Designing a minibinder against UPF0102 protein ENJ01_10755

A tryptophan ends the target chain, offering a broad aromatic ring beside a patch of helix, strand and loop. The target is UPF0102 protein ENJ01_10755 from a Gammaproteobacteria bacterium, and the binder is a helical protein of 65 residues. All structures and outcomes here are computed, not measured, and may be mistaken.

Target sequence: MEQDARGREAEDRALEFLRQQGMKLVARNFNSRYGEIDLIMQHREQGVIFVEVRYRHSHRWGSGAESVNGKKQAKLIRTALYFLQQNPRWQSMPARFDVIALGGGTQQIDWISDAFSVSAW

Starting binder: EESFSHMARVVFNFLQSITKKKKPKNKKEKEKLENEFKRFLKKLGYSPETIKKMLRMFDILIELD

Modelled complex:
């Protein structure tokens, strides 16, 4: 579908961008019964990074479109815990959640590192 | 406020310390272990809010089959 193709293209762009930042891909489209994580990346010093890729549909929404709502955050947190349970080697490493926002007619990539705490959870 | 990384590490460390014995086989055993973990966290001085979040992580990670 057009929606799926646009989403995969956004993920591909986000992945290349993160690789240029010195990160290595660990997993893509990681699924659990709790949800899915778009990209899981590794950084030598910053540990494991769980990435949500967002595609902006309209310029009208501005910078607020990068945020991740509480329901989505809960799903990301639960899925990240499942990942760590299945992959013990990352359990003792730093972990965080990042957002990559794309689109909106600018070709610009907005990278929000450490984009949310577990406060809403 | 404790980070996700810190809270998850505390939960995983606790679960590793007990998994060499037996996984809880029913809801009562799970609740007993939850109460043990809760007492442990209170002894370490974590806030009630942080304890609640760590217990949610515990519940997600300790499943009965």
């Amino acid at each position: 579908m057009e929606q799926d193709a646009r989403g995969r293209e956004a993920e591909d762009r986000a992945l290349e961008f993160l690789r240029q930042q010195g990160m290595k891909l660990v997993a893509r489209n990681f699924n659990s019964r709790y949800g899915e994580i778009d990209l899981i990346m590794q950084h030598r010093e910053q540990g494991v990074i769980f990435v949500e890729v967002r595609y902006r549909h309209s310029h009208r929404w501005g910078s607020g479109a990068e945020s991740v709502n509480g329901k989505k955050q809960a799903k990301l947190i639960r899925t990240a815990l499942y990942f760590l349970q299945q992959n013990p080697r990352w359990q003792s490493m730093p972990a965080r959640f990042d957002v990559i926002a794309l689109g909106g007619g600018t070709q610009q990539i907005d990278w929000i590192s450490d984009a949310f705490s577990v406060s809403a959870w | 406020e404790e980070s996700f990384s810190h809270m998850a590490r505390v939960v995983f460390n606790f679960l590793q310390s007990i998994t060499k014995k037996k996984k809880p086989k029913n809801k009562k055993e799970k609740e007993k272990l939850e109460n043990e973990f809760k007492r442990f966290l209170k002894k370490l001085g974590y806030s009630p809010e942080t304890i609640k979040k760590m217990l949610r992580m515990f519940d997600i990670l300790i499943e009965l089959d």

Each variant changes the best binder so far, called the working design, and is compared with it.

Is the binder likely to gain or lose affinity with glutamine in place of Glu1 and methionine in place of Arg9? Glu1, at the chain's tip, grazes target Ser119, while Arg9, in helix 1, skims the target loop from Gln91 to Pro94. Predicted affinity holds about level. Gln1 brushes target Ser117 and Ser119, and Met9 rests against Ser92, apparently adding little.

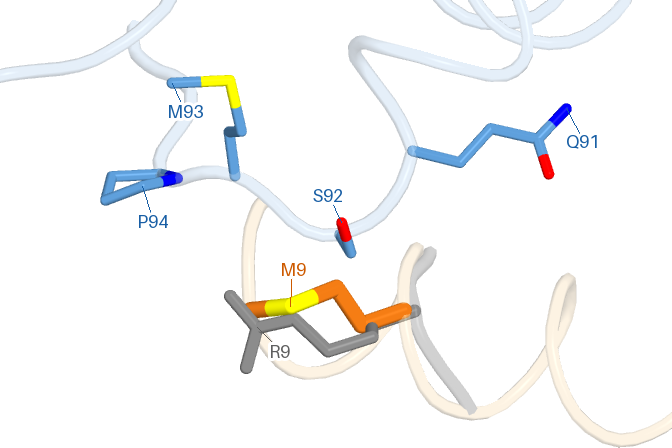
Methionine (orange) in place of Arg9 (gray), with target Gln91 to Pro94 in blue. Here and below, any dashes link polar atoms that lie close in one sampled model; the text counts only contacts that most of the models share.

What happens to predicted affinity with glutamine in place of Arg9, beside that same loop? It rises, and this becomes the working design. Gln9 lies against target Ser92 and hydrogen-bonds to the Met93 backbone, while binder Phe12 gains contact with target Leu81. Methionine also reaches Ser92, so the amide's hydrogen bond is the likely advantage.

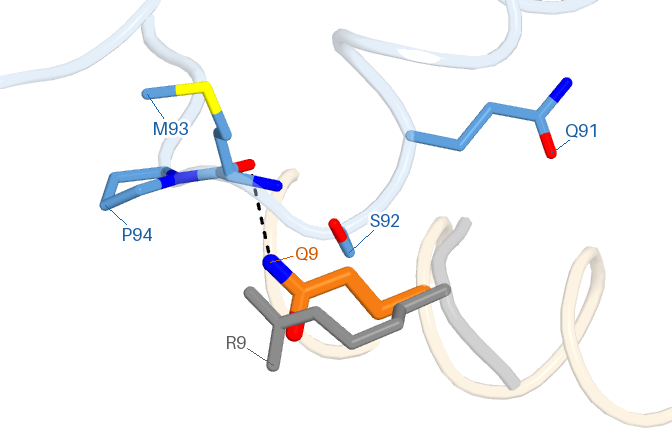
Glutamine in place of Arg9, with target Gln91 to Pro94.

Are glutamine in place of Glu1 and asparagine in place of Leu61 beneficial? Glu1 now has no lasting contact; Leu61, in helix 3, presses on target Leu81 and Gln85 and bonds to Gln85 through its backbone. No, the pair is predicted to be very detrimental. The binder cannot be reliably placed on the target. Since Gln1 is tolerated in the first variant, suspicion falls on losing the nonpolar leucine.

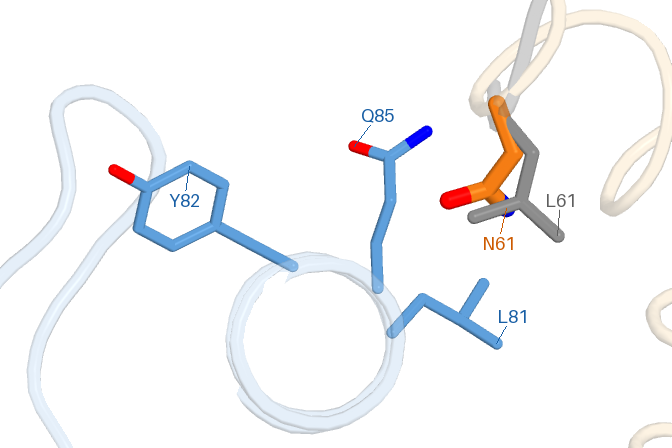
Asparagine in place of Leu61, overlaid on the earlier design's pose, with target Leu81, Tyr82 and Gln85.

Do arginine in place of Gln16 and valine in place of Lys53 improve recognition? Gln16, in helix 1, hydrogen-bonds to target Gln91; Lys53, in helix 3, bonds to the target's Ser119 backbone and touches Trp121. Yes, modelled recognition improves, and both changes are kept. Arg16 retains the Gln91 bond, and Val53 sits against Ser119 and Trp121. Binder Glu1 gains a bond to target Ser117, while Phe12 leaves target Leu81. A compact nonpolar group may suit the tryptophan ring, but neither change is tested alone.

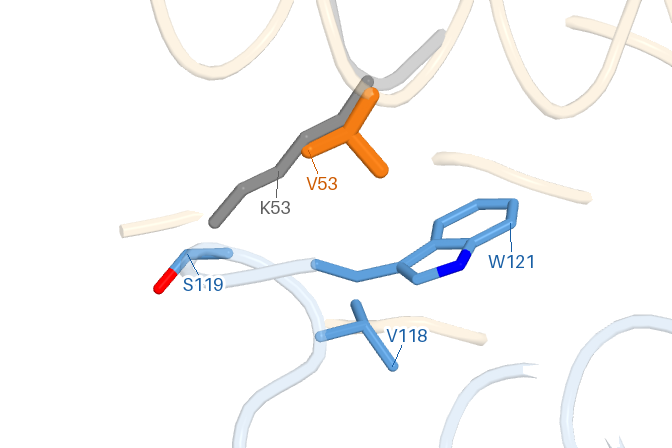
Valine in place of Lys53, with target Val118, Ser119 and Trp121.

Is lysine in place of Arg56 an improvement on the working design? This helix 3 arginine lies along target Trp121 and hydrogen-bonds to its backbone. No, the two are predicted to be roughly equal, so arginine stays. Lysine makes both contacts, suggesting that either long, positive side chain serves.

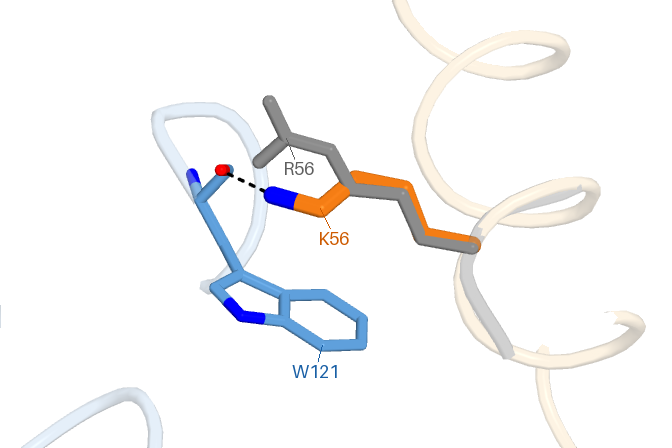
Lysine in place of Arg56, with target Trp121.

Is affinity likely to rise or fall with tryptophan in place of Ile60 and lysine in place of Leu61? In helix 3, Ile60 meets target Arg78, Leu81 and Trp121, and Leu61 meets Leu81 and Gln85. A large fall is predicted. Trp60 keeps those partners and adds target Ile77, while Lys61 bonds to Gln85 but leaves Leu81. Binder Glu1 also loses its contacts. Crowding by tryptophan or poorer cover of Leu81 could be responsible.

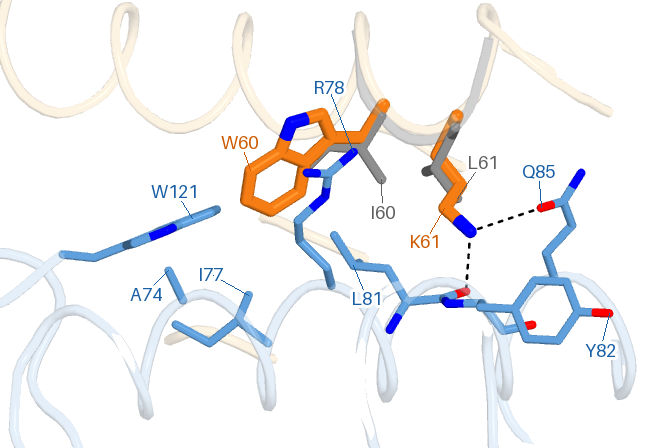
Tryptophan and lysine in place of Ile60 and Leu61, with target Ile77, Arg78, Leu81, Gln85 and Trp121.

How does predicted affinity respond to asparagine in place of Asp65, the binder's end residue, which only grazes target Gln85? It holds steady, and the change is not kept. Asn65 is just as peripheral, so the charge here probably matters little.

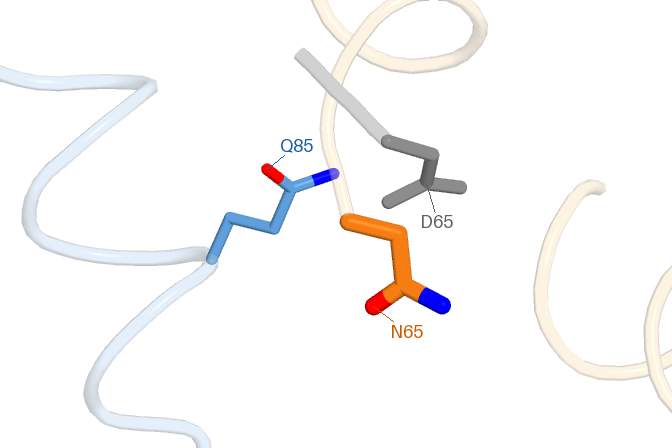
Asparagine in place of Asp65, with target Gln85.

Can tyrosine in place of Arg56, the partner of target Trp121, be regarded as beneficial? No, it is predicted to be strongly detrimental. Tyr56 still touches Trp121 but makes no bond to its backbone. Binder Glu1 loses its contacts, though Met7 reaches target Val118. A rigid, neutral ring probably cannot serve the target's chain end as arginine and lysine do.

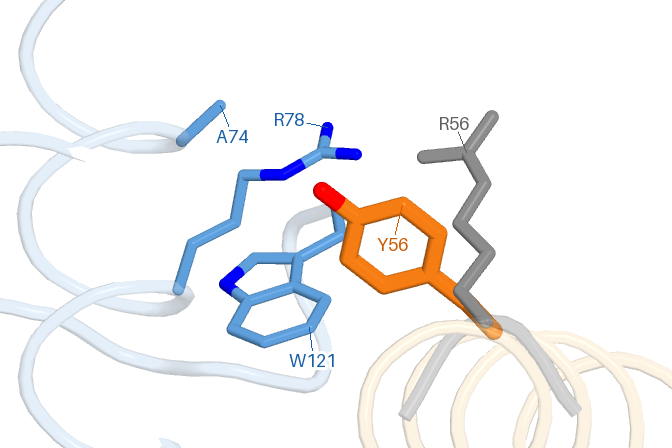
Tyrosine in place of Arg56, with target Ala74, Arg78 and Trp121.

Does phenylalanine in place of Leu64 confer better recognition? This helix 3 leucine contacts target Tyr34, Tyr82 and Gln85. No, computed recognition is essentially unaffected, and leucine stays. The ring adds target Leu81 while binder Glu1 loses its contacts, so the position seems to accept extra bulk without net benefit.

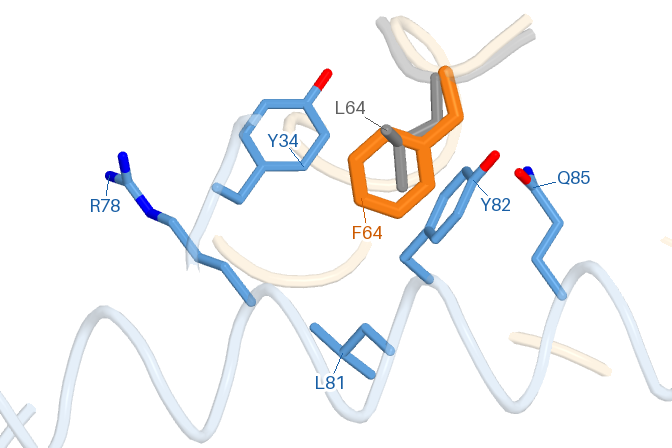
Phenylalanine in place of Leu64, with target Tyr34, Leu81, Tyr82 and Gln85.

Would serine in place of Glu1 and lysine in place of Arg39 improve the working design? Glu1 hydrogen-bonds to target Ser117 and Ser119; Arg39, in helix 2, has no regular target partner. No, the prediction is roughly equal. Ser1 merely brushes Ser119 and Lys39 stays off the interface, suggesting that the Glu1 bonds are dispensable.

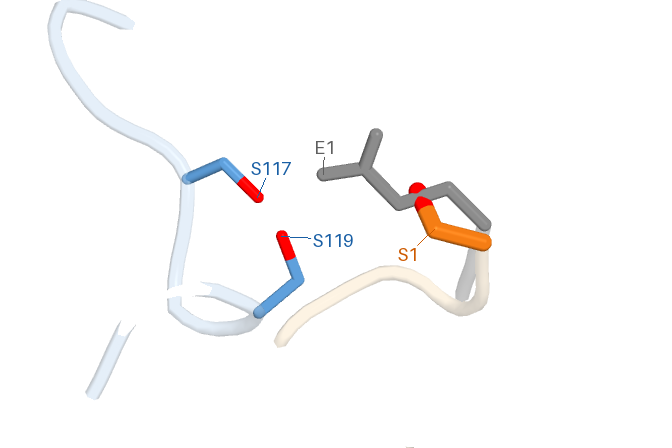
Serine in place of Glu1, with target Ser117 and Ser119.

Is affinity likely to be gained or lost with asparagine in place of Phe12 and tyrosine in place of Glu63? Phe12, in helix 1, covers target Leu84, Gln85 and Gln91; Glu63, in helix 3, skims target Arg33 and Tyr34. A large loss is expected. Asn12 misses Leu84, Tyr63 finds no stable partner, and other contacts go, including the bond from binder Ser5 to target Ala95. Losing the Phe12 ring is the likelier cause, though it is not isolated.

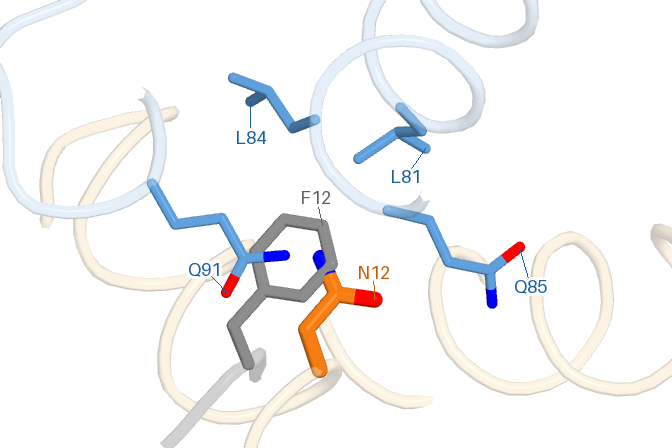
Asparagine in place of Phe12, with target Leu81, Leu84, Gln85 and Gln91.

What becomes of predicted affinity with phenylalanine in place of Gln9 and glycine in place of Arg56? The old residues bond to the target backbone at Met93 and Trp121, respectively. Predicted affinity falls. Phe9 touches target Ser92 without the Met93 bond, while Gly56 and binder Glu1 lose their hold. Either missing backbone bond could matter, as could glycine's tendency to loosen helices.

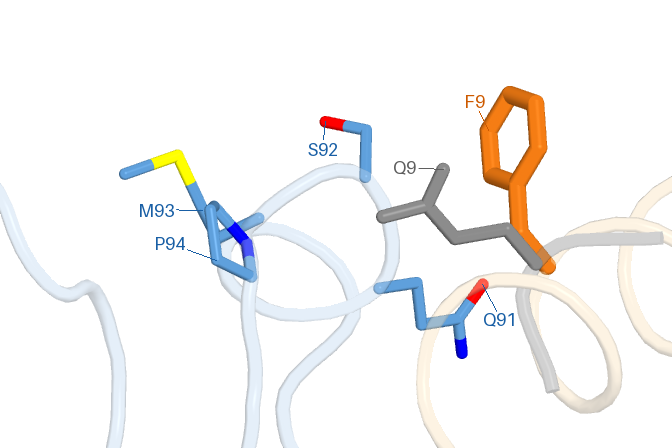
Phenylalanine in place of Gln9, with target Gln91 to Pro94.

Does engagement benefit from aspartate in place of both Leu61 and Glu63? Leu61 rests on target Leu81 and Gln85, and Glu63 lightly meets target Arg33 and Tyr34. No, the modelled effect is severely detrimental. Asp61 hydrogen-bonds to Gln85 but abandons Leu81, and Asp63 just grazes Arg33. Polar bonding at position 61 seems a poor substitute for nonpolar contact.

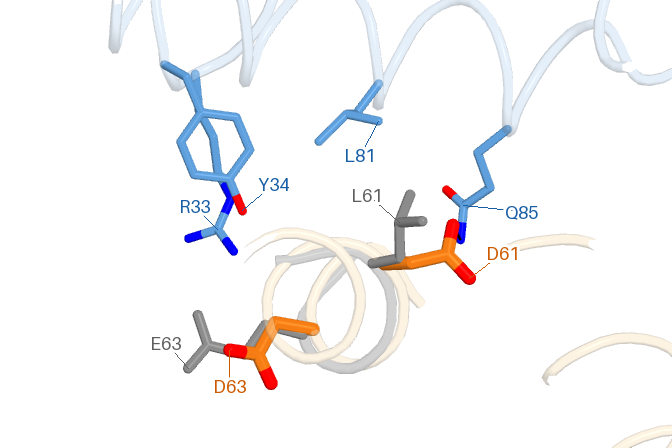
Aspartates in place of Leu61 and Glu63, with target Arg33, Tyr34, Leu81 and Gln85.

Is recognition improved by tyrosine in place of Arg56 and valine in place of Ile60? Both old residues touch target Trp121, and Ile60 also meets Arg78 and Leu81. No, predicted recognition worsens. Val60 loses Trp121; Tyr56 touches it and target Ile77, but bonds to the target's Ala74 backbone instead. Binder Gln9 also loses its bond. Tyrosine's new contacts may explain why the drop is smaller than with tyrosine alone.

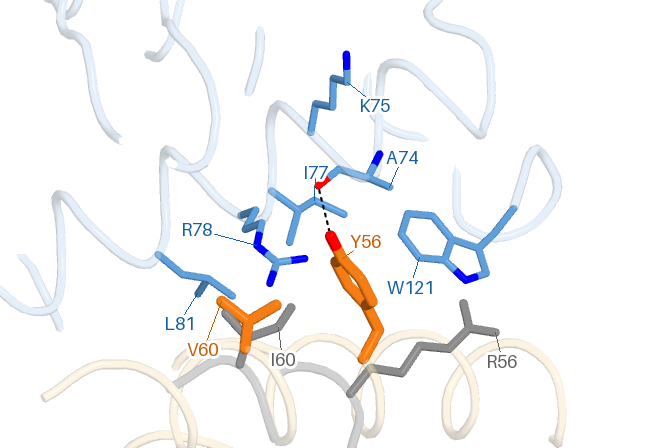
Tyrosine and valine in place of Arg56 and Ile60, with target Ala74, Ile77, Arg78, Leu81 and Trp121.

Are aspartate in place of Glu1 and tyrosine in place of Val53 an improvement? Glu1 bonds to target Ser117 and Ser119, and Val53 adjoins target Ser119 and Trp121. No, they are a predicted step backward. Asp1 loses contact, while Tyr53 adds target Val118 and a bond to the Ser119 backbone. Since the Glu1 bonds seem dispensable, the contacts do not readily explain this.

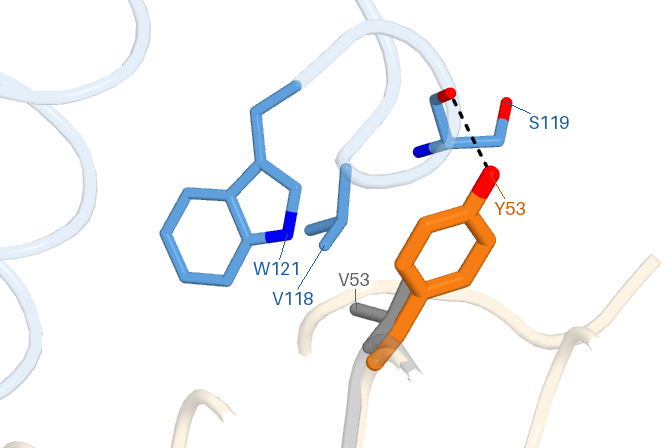
Tyrosine in place of Val53, with target Val118, Ser119 and Trp121.

Should affinity grow or shrink with tyrosine in place of Phe4? This helix 1 ring nestles among target Leu81, Leu84, Ala95, Phe97 and Val118. It is predicted to shrink sharply. No dependable bound arrangement emerges, plausibly because this nonpolar pocket cannot accommodate a buried hydroxyl.

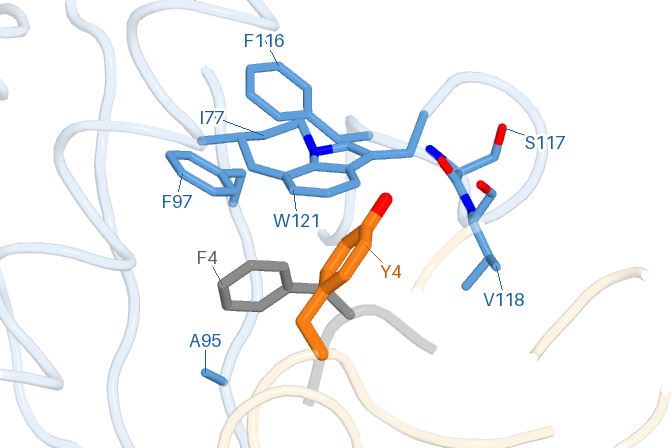
Tyrosine in place of Phe4, with target Ile77, Ala95, Phe97 and Val118.

How does predicted affinity move with tyrosine in place of Phe4 plus glutamate in place of Leu61, two residues that touch target Leu81? It falls steeply. Again the binder's placement is uncertain. Tyrosine alone is comparably harmful, so the glutamate's share cannot be judged.

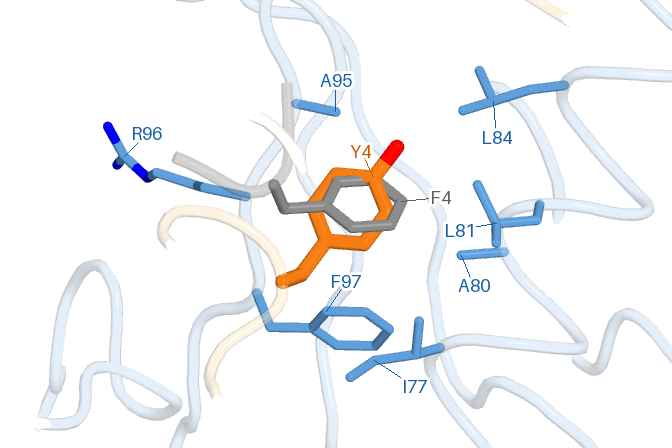
Tyrosine in place of Phe4, with target Leu81, Leu84, Ala95 and Phe97.

Is methionine in place of Arg16, which hydrogen-bonds to target Gln91, beneficial? No, it is predicted to be detrimental. Met16 hardly reaches Gln91, although binder Met7 gains target Val118. The likely cost is the hydrogen bond, which both glutamine and arginine supply.

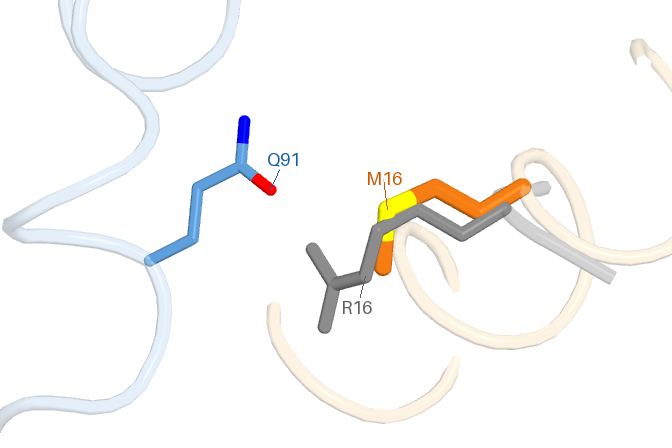
Methionine in place of Arg16, with target Gln91.

The best design overall carries glutamine in place of Arg9, arginine in place of Gln16 and valine in place of Lys53. It is predicted to bind far better than the start, with a confidently modelled interface.

Final binder: EESFSHMAQVVFNFLRSITKKKKPKNKKEKEKLENEFKRFLKKLGYSPETIKVMLRMFDILIELD

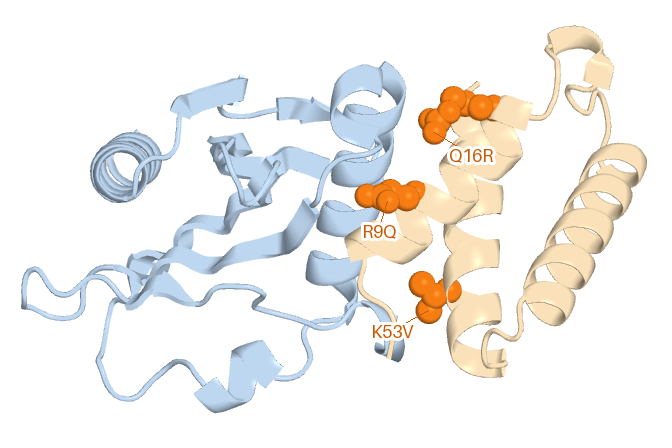
The final complex, with the target pale blue, the binder pale orange and the changed side chains as orange spheres.

What does this target want from a binder? The predictions favor a nonpolar core from helices 1 and 3: Phe4 in the pocket by target Phe97, Phe12 over target Leu84, and Met57, Ile60 and Leu61 around target Leu81. Position 64 accepts leucine or phenylalanine, and compact valine appears to suit position 53.

Around that core, they favor hydrogen bonds: Ser5 and Gln9 to the target backbone around Met93, a polar residue such as arginine at 16 for target Gln91, and arginine or lysine at 56 for the target's Trp121 backbone. Binder positions 1, 39 and 65 seem to matter little. The predictions argue against tyrosine at 4 or 56, methionine at 16 and, from paired changes only, asparagine at 12 or polar side chains at 61. Extra contacts alone do not ensure a better predicted binder.